Designing an antibody Fv against MazG

A tryptophan sits in a loop beside helices rich in glutamate and aspartate, interspersed with leucines and lysines. This is the site addressed here on the nucleotide pyrophosphohydrolase MazG.

Target sequence: MSPLSRSYKIQKRAAEVGFDWPDVEGAILKIKEELLEFTEEYDNNDADKMEAEFGDLLFALVNMARFLKINPDVALNRTINKFIDRFEYIENNSTKDLKHMTLTEMDELWEKSKFQ

Starting antibody Fv: VH: QVQLVQSGAEVKKPGASVKVSCKASGYRSTPGLIHWVRQAPGQGLEWMGTILFILGETNYAQKFQGRVSMTRDTSTSTVYMELSSLRYEDTAVYYCARWRIVKSGFYSPKSYGYLDYWGQGTLVTVSS VL: QSVLTQPASVSGSPGQSITISCTGTSSYDIGYDYISWYQQHPGKAPKLMIYEDSKRPSGVSSRFSGSKSGNTASLTISGLQAEDEADYYCFSGAFGRDAVFGGGTKLTVL

A model of the two together, with the target as the first chain:
Amino acid sequence: MSPLSRSYKIQKRAAEVGFDWPDVEGAILKIKEELLEFTEEYDNNDADKMEAEFGDLLFALVNMARFLKINPDVALNRTINKFIDRFEYIENNSTKDLKHMTLTEMDELWEKSKFQ
Amino acid sequence: QVQLVQSGAEVKKPGASVKVSCKASGYRSTPGLIHWVRQAPGQGLEWMGTILFILGETNYAQKFQGRVSMTRDTSTSTVYMELSSLRYEDTAVYYCARWRIVKSGFYSPKSYGYLDYWGQGTLVTVSS
Amino acid sequence: QSVLTQPASVSGSPGQSITISCTGTSSYDIGYDYISWYQQHPGKAPKLMIYEDSKRPSGVSSRFSGSKSGNTASLTISGLQAEDEADYYCFSGAFGRDAVFGGGTKLTVL
């Protein structure tokens, strides 16, 4: 079971006993708080605490997904598949080795891929 | 090690606008959540609003709604407070201050904090 | 004014202890808030003295202490010194909500 699905499941179980936000607005506010906390640890250059706050941020995003009845694994896989498709377009339409392309050249092909 | 450095004093006429800057300095410095606070001569501290640097999201005190605009520049780690339609009563020292959050549980309804670093203040004088 | 009420002034002699109060209202109860306290000398920016009701930042003298009971927070200064003469403000603010300062208290050292 993926970490996203584990998060969703444990949050749902906690909610069954009232350990939850009353609505999605609490979850959204918490995402903003976790972003702030992450940037504080980034400023301190503390790798362990950055990882902990990043995990807290991911957990808060799953909380919002749960309230909105979004499956976080399905949602992330949609983006992964989109990225793969558009990156494959870059590979198939490049006139040179990708390691020798600039970001600008790759971005131009990325933008063209949107019209497939 | 974070320092908040504000722009210099300004003299403005009634009806004009003023834009005060607040720059976070230091290695990997980000402003975080910045509060703007003013103090008229001989008066107490008055909260004006906040800007969350990473998102550019603002929250303004009702008194200043429609007259205040807070913005940021990510490339320079700077926040700005612009106050328009200036009146004589807007003569004050304007401070920026950085918020630190008190860590709370995942489902805490309120997350409190405090202002750990303050800018040096910017005197804005509104006179004819 | 402020929903956080402080006395306008307090005074004490060197060596004494003084306490500055900060009281919420029935509609702005601070019993579950975390209160911070700021010292401001004339012409200078405020300085954090107490956070989370009773914690001192590094570099703040142990003569400064904070407490909260019910709807009232208190800043206590023991062993009063001339340099303590300043204005003192309490503050309450939650993430995503409006914040508020107390009206301020002028401390005079006689």

Every structure and binding effect described here is computed, not measured. Numbering runs sequentially along each chain rather than following an antibody scheme. Binder residues are marked VH or VL, and each variant is compared with the parent sequence, meaning the best design so far.

The first variant is VH R100Y+S104T. VH Arg100 forms a salt bridge with target Glu40, while VH Ser104 grazes target Lys30 and Glu33. Predicted binding is essentially unchanged, so neither substitution is kept. The tyrosine lies against Glu40 and the threonine only brushes Lys30. New packing may offset the lost salt bridge.

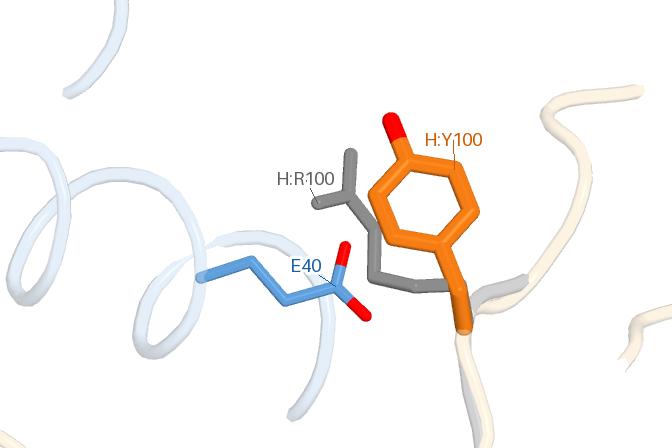
VH R100Y near target Glu40, with the old side chain in gray, the new one in orange and the target in blue. The close-ups each come from a single predicted structure, whose polar contacts are dashed; the text goes by what most predictions agree on, which may be fewer bonds.

VH E57F replaces a glutamate that rests against target Lys32 and pairs with its charge. This variant is predicted to bind far worse. The phenylalanine cannot be placed reliably, so its contacts are unknown, but removing the lysine's acidic partner is a plausible cause.

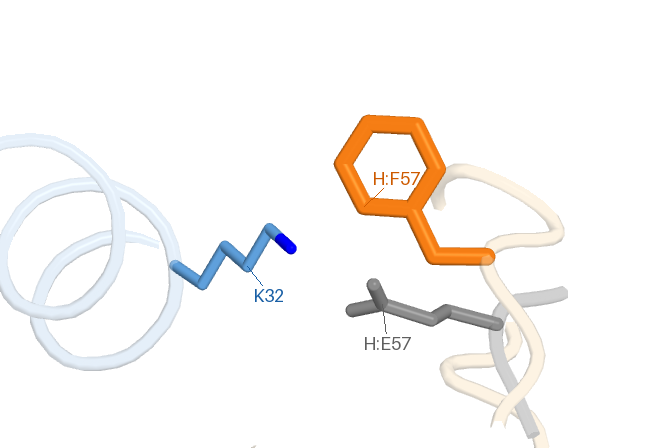
VH E57F beside target Lys32.

VH L33A+R100Y alters the leucine touching target Leu36 and the arginine paired with target Glu40. The combination is predicted to bind worse. Both new residues still reach those partners, but VH Leu52 leaves Leu36 and VH Thr30 loosens its hold on target Asp43. Since R100Y appears in a neutral variant, suspicion falls on the smaller alanine, although its effect is not isolated.

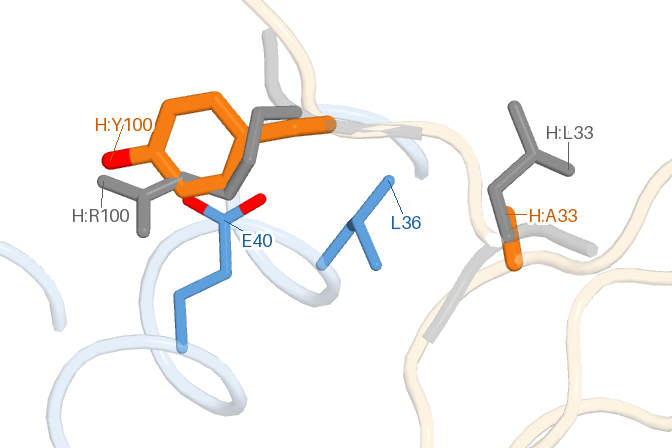
VH L33A+R100Y with target Leu36 and Glu40.

VH Y107H changes a tyrosine that lies against target Phe19, Asp20 and Trp21 and both touches and hydrogen-bonds to target Asn63. The prediction is for worse binding. Histidine keeps the loop contacts but loses Asn63, probably because its shorter side chain cannot span both.

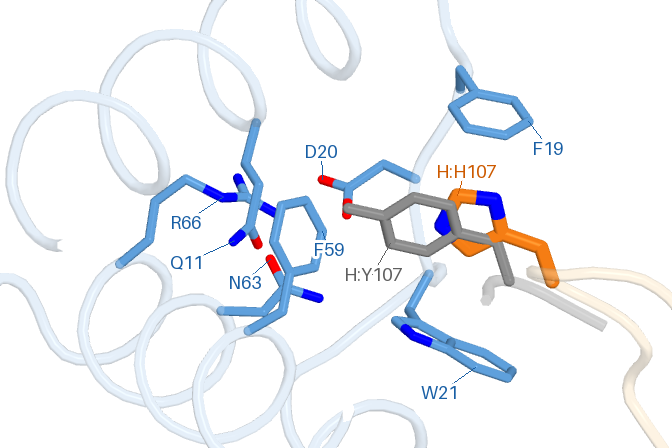
VH Y107H among target Phe19, Asp20, Trp21 and Asn63.

VH Y107R puts arginine in place of the same bridging tyrosine. It too is predicted to bind worse. Arginine stays against the loop and hydrogen-bonds to the backbone of target Asp20, yet also misses Asn63. Length alone seems a poor replacement for a rigid ring tipped with a hydroxyl.

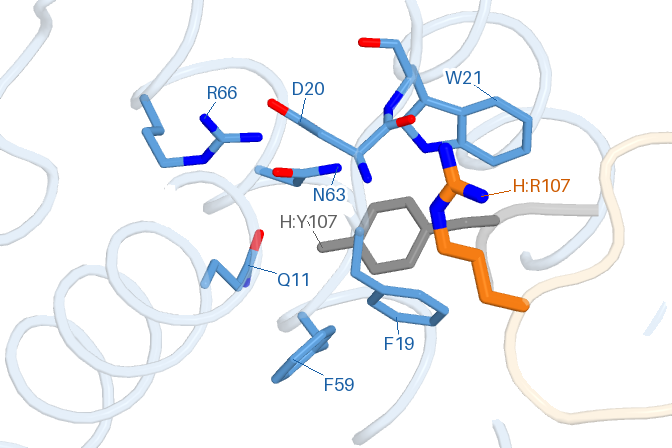
VH Y107R among target Phe19, Asp20, Trp21 and Asn63.

Next comes VH T30F+F106W. VH Thr30 touches target Asp43 and hydrogen-bonds to it through side chain and backbone, while VH Phe106 contacts target Asp56 and Phe59. The variant is predicted to bind better and becomes the parent sequence. VH Phe30 keeps the backbone bond and lies across target Thr39, Tyr42 and Asp43. VH Trp106 adds contacts with target Lys30, Glu34 and Ala60, plus a hydrogen bond to Asn63. Both larger side chains plausibly bury more surface, but their contributions cannot be separated.

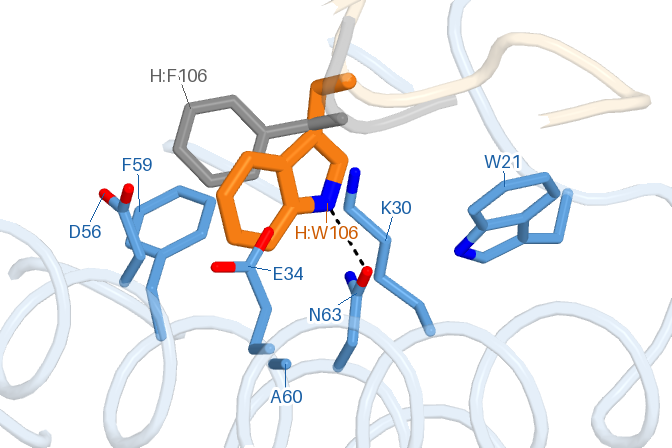
VH F106W with target Lys30, Glu34, Asp56, Phe59, Ala60 and Asn63.

VH L33W enlarges the leucine next to target Leu36. Predicted binding is far worse, and no dependable arrangement emerges for the tryptophan. The ring may simply be too bulky. Together with the alanine variant, this suggests a space suited to a medium-sized side chain.

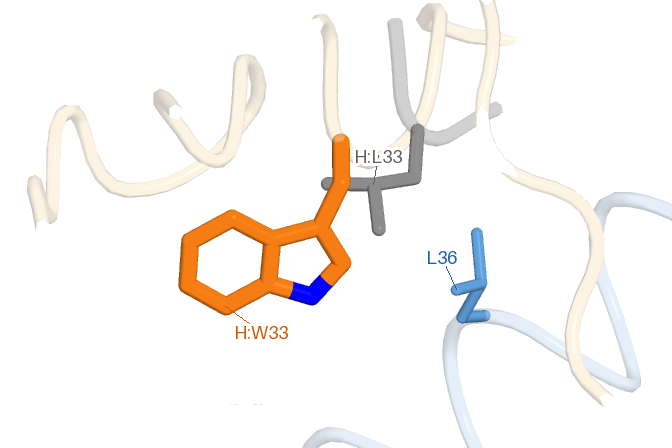
VH L33W beside target Leu36.

VL F95Y adds a hydroxyl to a ring seated on target Leu29, Lys32, Glu33 and Leu36. This variant is predicted to bind worse. Tyrosine loses Leu36 while keeping the rest, and hydrogen bonds from VH Arg28 and Trp106 also disappear. The polar hydroxyl may shift the ring off the hydrophobic patch.

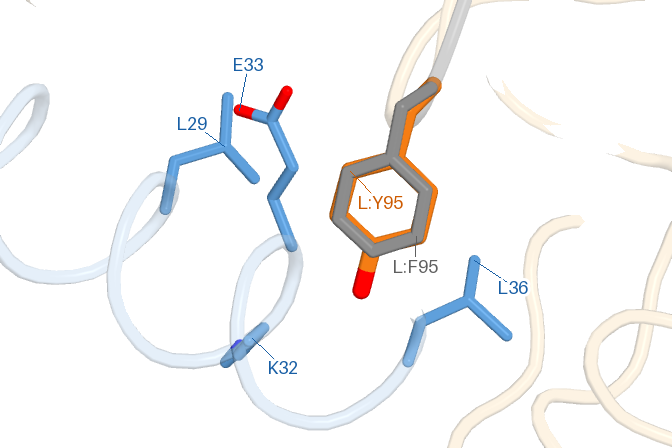
VL F95Y with target Leu29, Lys32, Glu33 and Leu36.

VH Y107A exchanges the tyrosine linking the target loop to Asn63 for alanine. The result is predicted to bind far worse. Alanine still touches target Phe19 and Asp20 but reaches neither Trp21 nor Asn63. Histidine and arginine retain Trp21 and cost less in the earlier parent sequence, which suggests that both contacts matter.

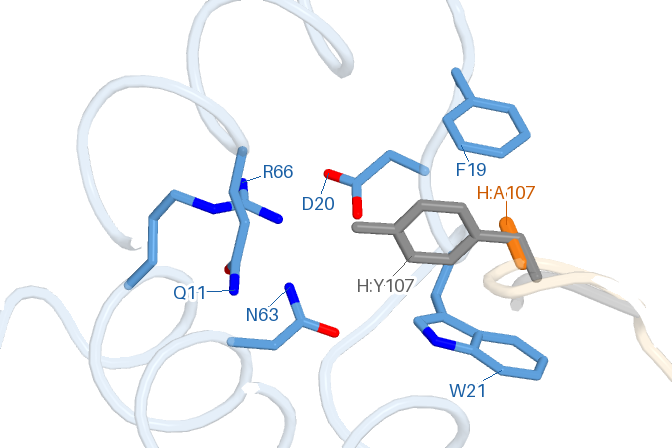
VH Y107A among target Phe19, Asp20, Trp21 and Asn63.

VH W106L replaces the tryptophan that spans target Lys30, Glu34, Asp56, Phe59 and Ala60 and bonds to Asn63. Binding is predicted to be worse. Leucine touches only Asp56 and Phe59, like the original phenylalanine. The broad indole ring probably helps by reaching both helical stretches at once.

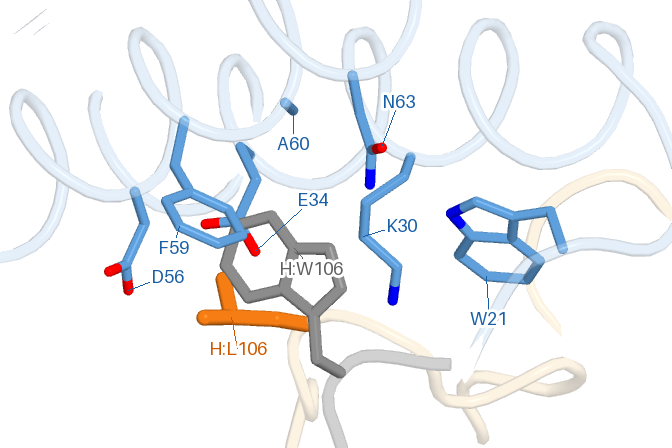
VH W106L with target Lys30, Glu34, Asp56, Phe59, Ala60 and Asn63.

VH I101R changes an isoleucine lying against target Glu33 and Glu37. This variant is predicted to bind better, and the substitution is carried forward. Arginine preserves that packing and forms salt bridges with target Glu33, Glu34 and Glu37. Matching this acidic cluster apparently outweighs both the nearby positive charge of target Lys30 and the loss of the salt bridges from VH Lys103 to target Glu37 and Glu53.

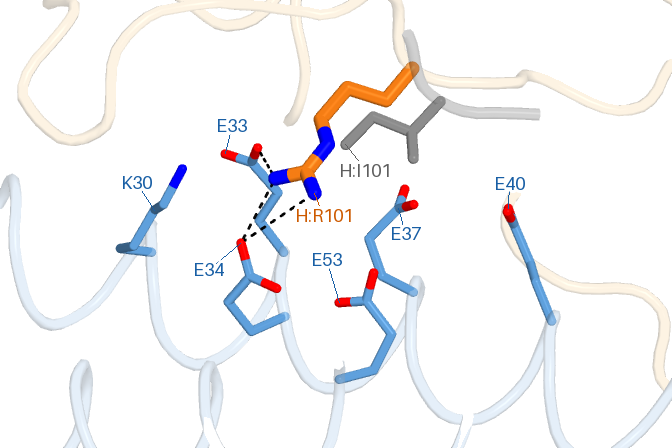
VH I101R with target Lys30, Glu33, Glu34 and Glu37.

VH L55S puts serine where a leucine contacts target Lys32 and Leu35. Far worse binding is predicted. Serine makes no lasting contact with the target, and VH Leu33 loses target Leu36. A small polar side chain likely leaves this hydrophobic strip poorly covered.

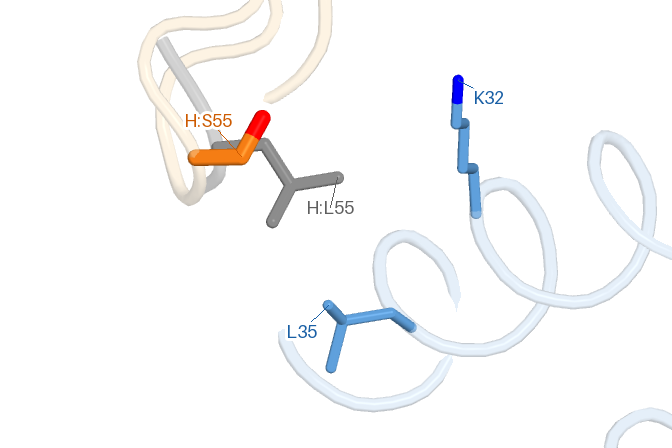
VH L55S beside target Lys32 and Leu35.

VH Y27N replaces a tyrosine that touches and hydrogen-bonds to target Asn45. The variant is predicted to bind better and becomes the parent sequence. Asparagine merely skims target Asp43, so its own contacts do not explain the gain. Elsewhere, VH Arg28 gives up its hydrogen bonds to target Tyr42 and Asn45 and joins VH Arg98 in forming salt bridges with target Glu40. The backbone of VH Ser108 also bonds to target Trp21. The benefit may come from letting these residues rearrange.

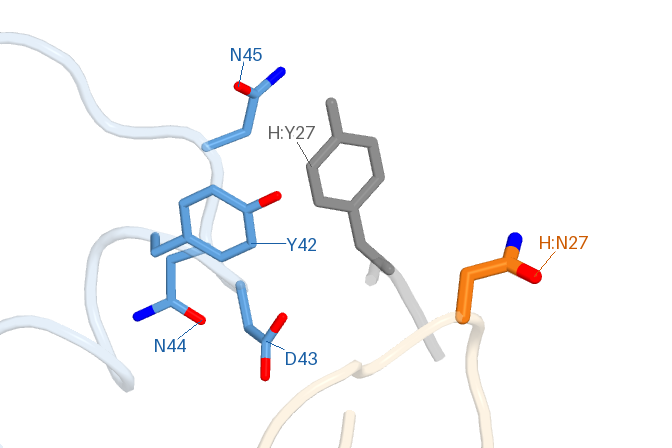
VH Y27N near target Tyr42, Asp43, Asn44 and Asn45.

VH G32D adds a side chain where glycine makes only glancing contact with target Leu36. It is predicted to bind worse. The aspartate lands close to target Glu40, and the negative charges probably repel.

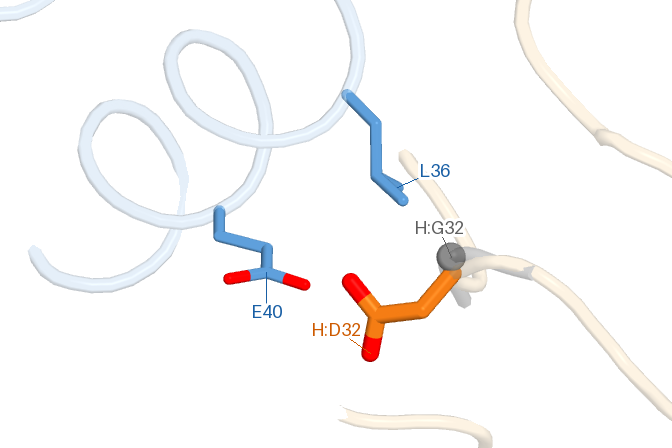
VH G32D near target Leu36 and Glu40.

VH G105M replaces a glycine that just reaches target Lys30. Predicted binding is about the same, and the parent sequence stands. Methionine only brushes target Phe19, so its extra bulk seems to find little to cover.

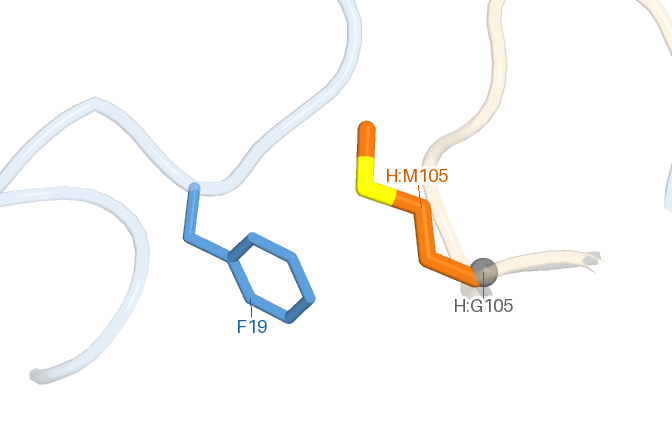
VH G105M near target Phe19.

The best design overall carries VH Y27N+T30F+I101R+F106W with VL unchanged. It is predicted to bind far better than the starting Fv, and its interface is modelled with confidence.

Final sequence: VH: QVQLVQSGAEVKKPGASVKVSCKASGNRSFPGLIHWVRQAPGQGLEWMGTILFILGETNYAQKFQGRVSMTRDTSTSTVYMELSSLRYEDTAVYYCARWRRVKSGWYSPKSYGYLDYWGQGTLVTVSS VL: QSVLTQPASVSGSPGQSITISCTGTSSYDIGYDYISWYQQHPGKAPKLMIYEDSKRPSGVSSRFSGSKSGNTASLTISGLQAEDEADYYCFSGAFGRDAVFGGGTKLTVL

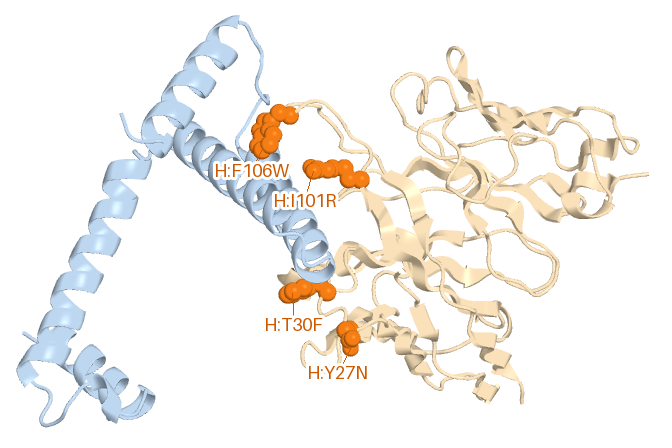
The whole final complex, with the target in pale blue, the binder in pale orange and the side chains that differ from the start as orange spheres.

On this target, the predictions favor large aromatic residues at the edges of the site. Tyrosine at VH 107 links the target's Trp21 loop to Asn63, and tryptophan at VH 106 spreads across the neighboring helices. Phenylalanine at VH 30 covers target Thr39, Tyr42 and Asp43, though it is never tested alone. Along the strip around target Leu35 and Leu36, the preference is for closely fitting nonpolar side chains: leucine at VH 33 and 55, and phenylalanine at VL 95.

The predictions also favor charges matched locally. Arginine at VH 101 suits target Glu33, Glu34 and Glu37, while glutamate at VH 57 suits target Lys32. VH Arg28 and Arg98 pair with target Glu40 when VH 27 is asparagine. The changes to avoid are an acid near target Glu40, a bulky ring at VH 33 or 57, a hydroxyl on the ring at VL 95, and smaller side chains at VH 55, 106 or 107.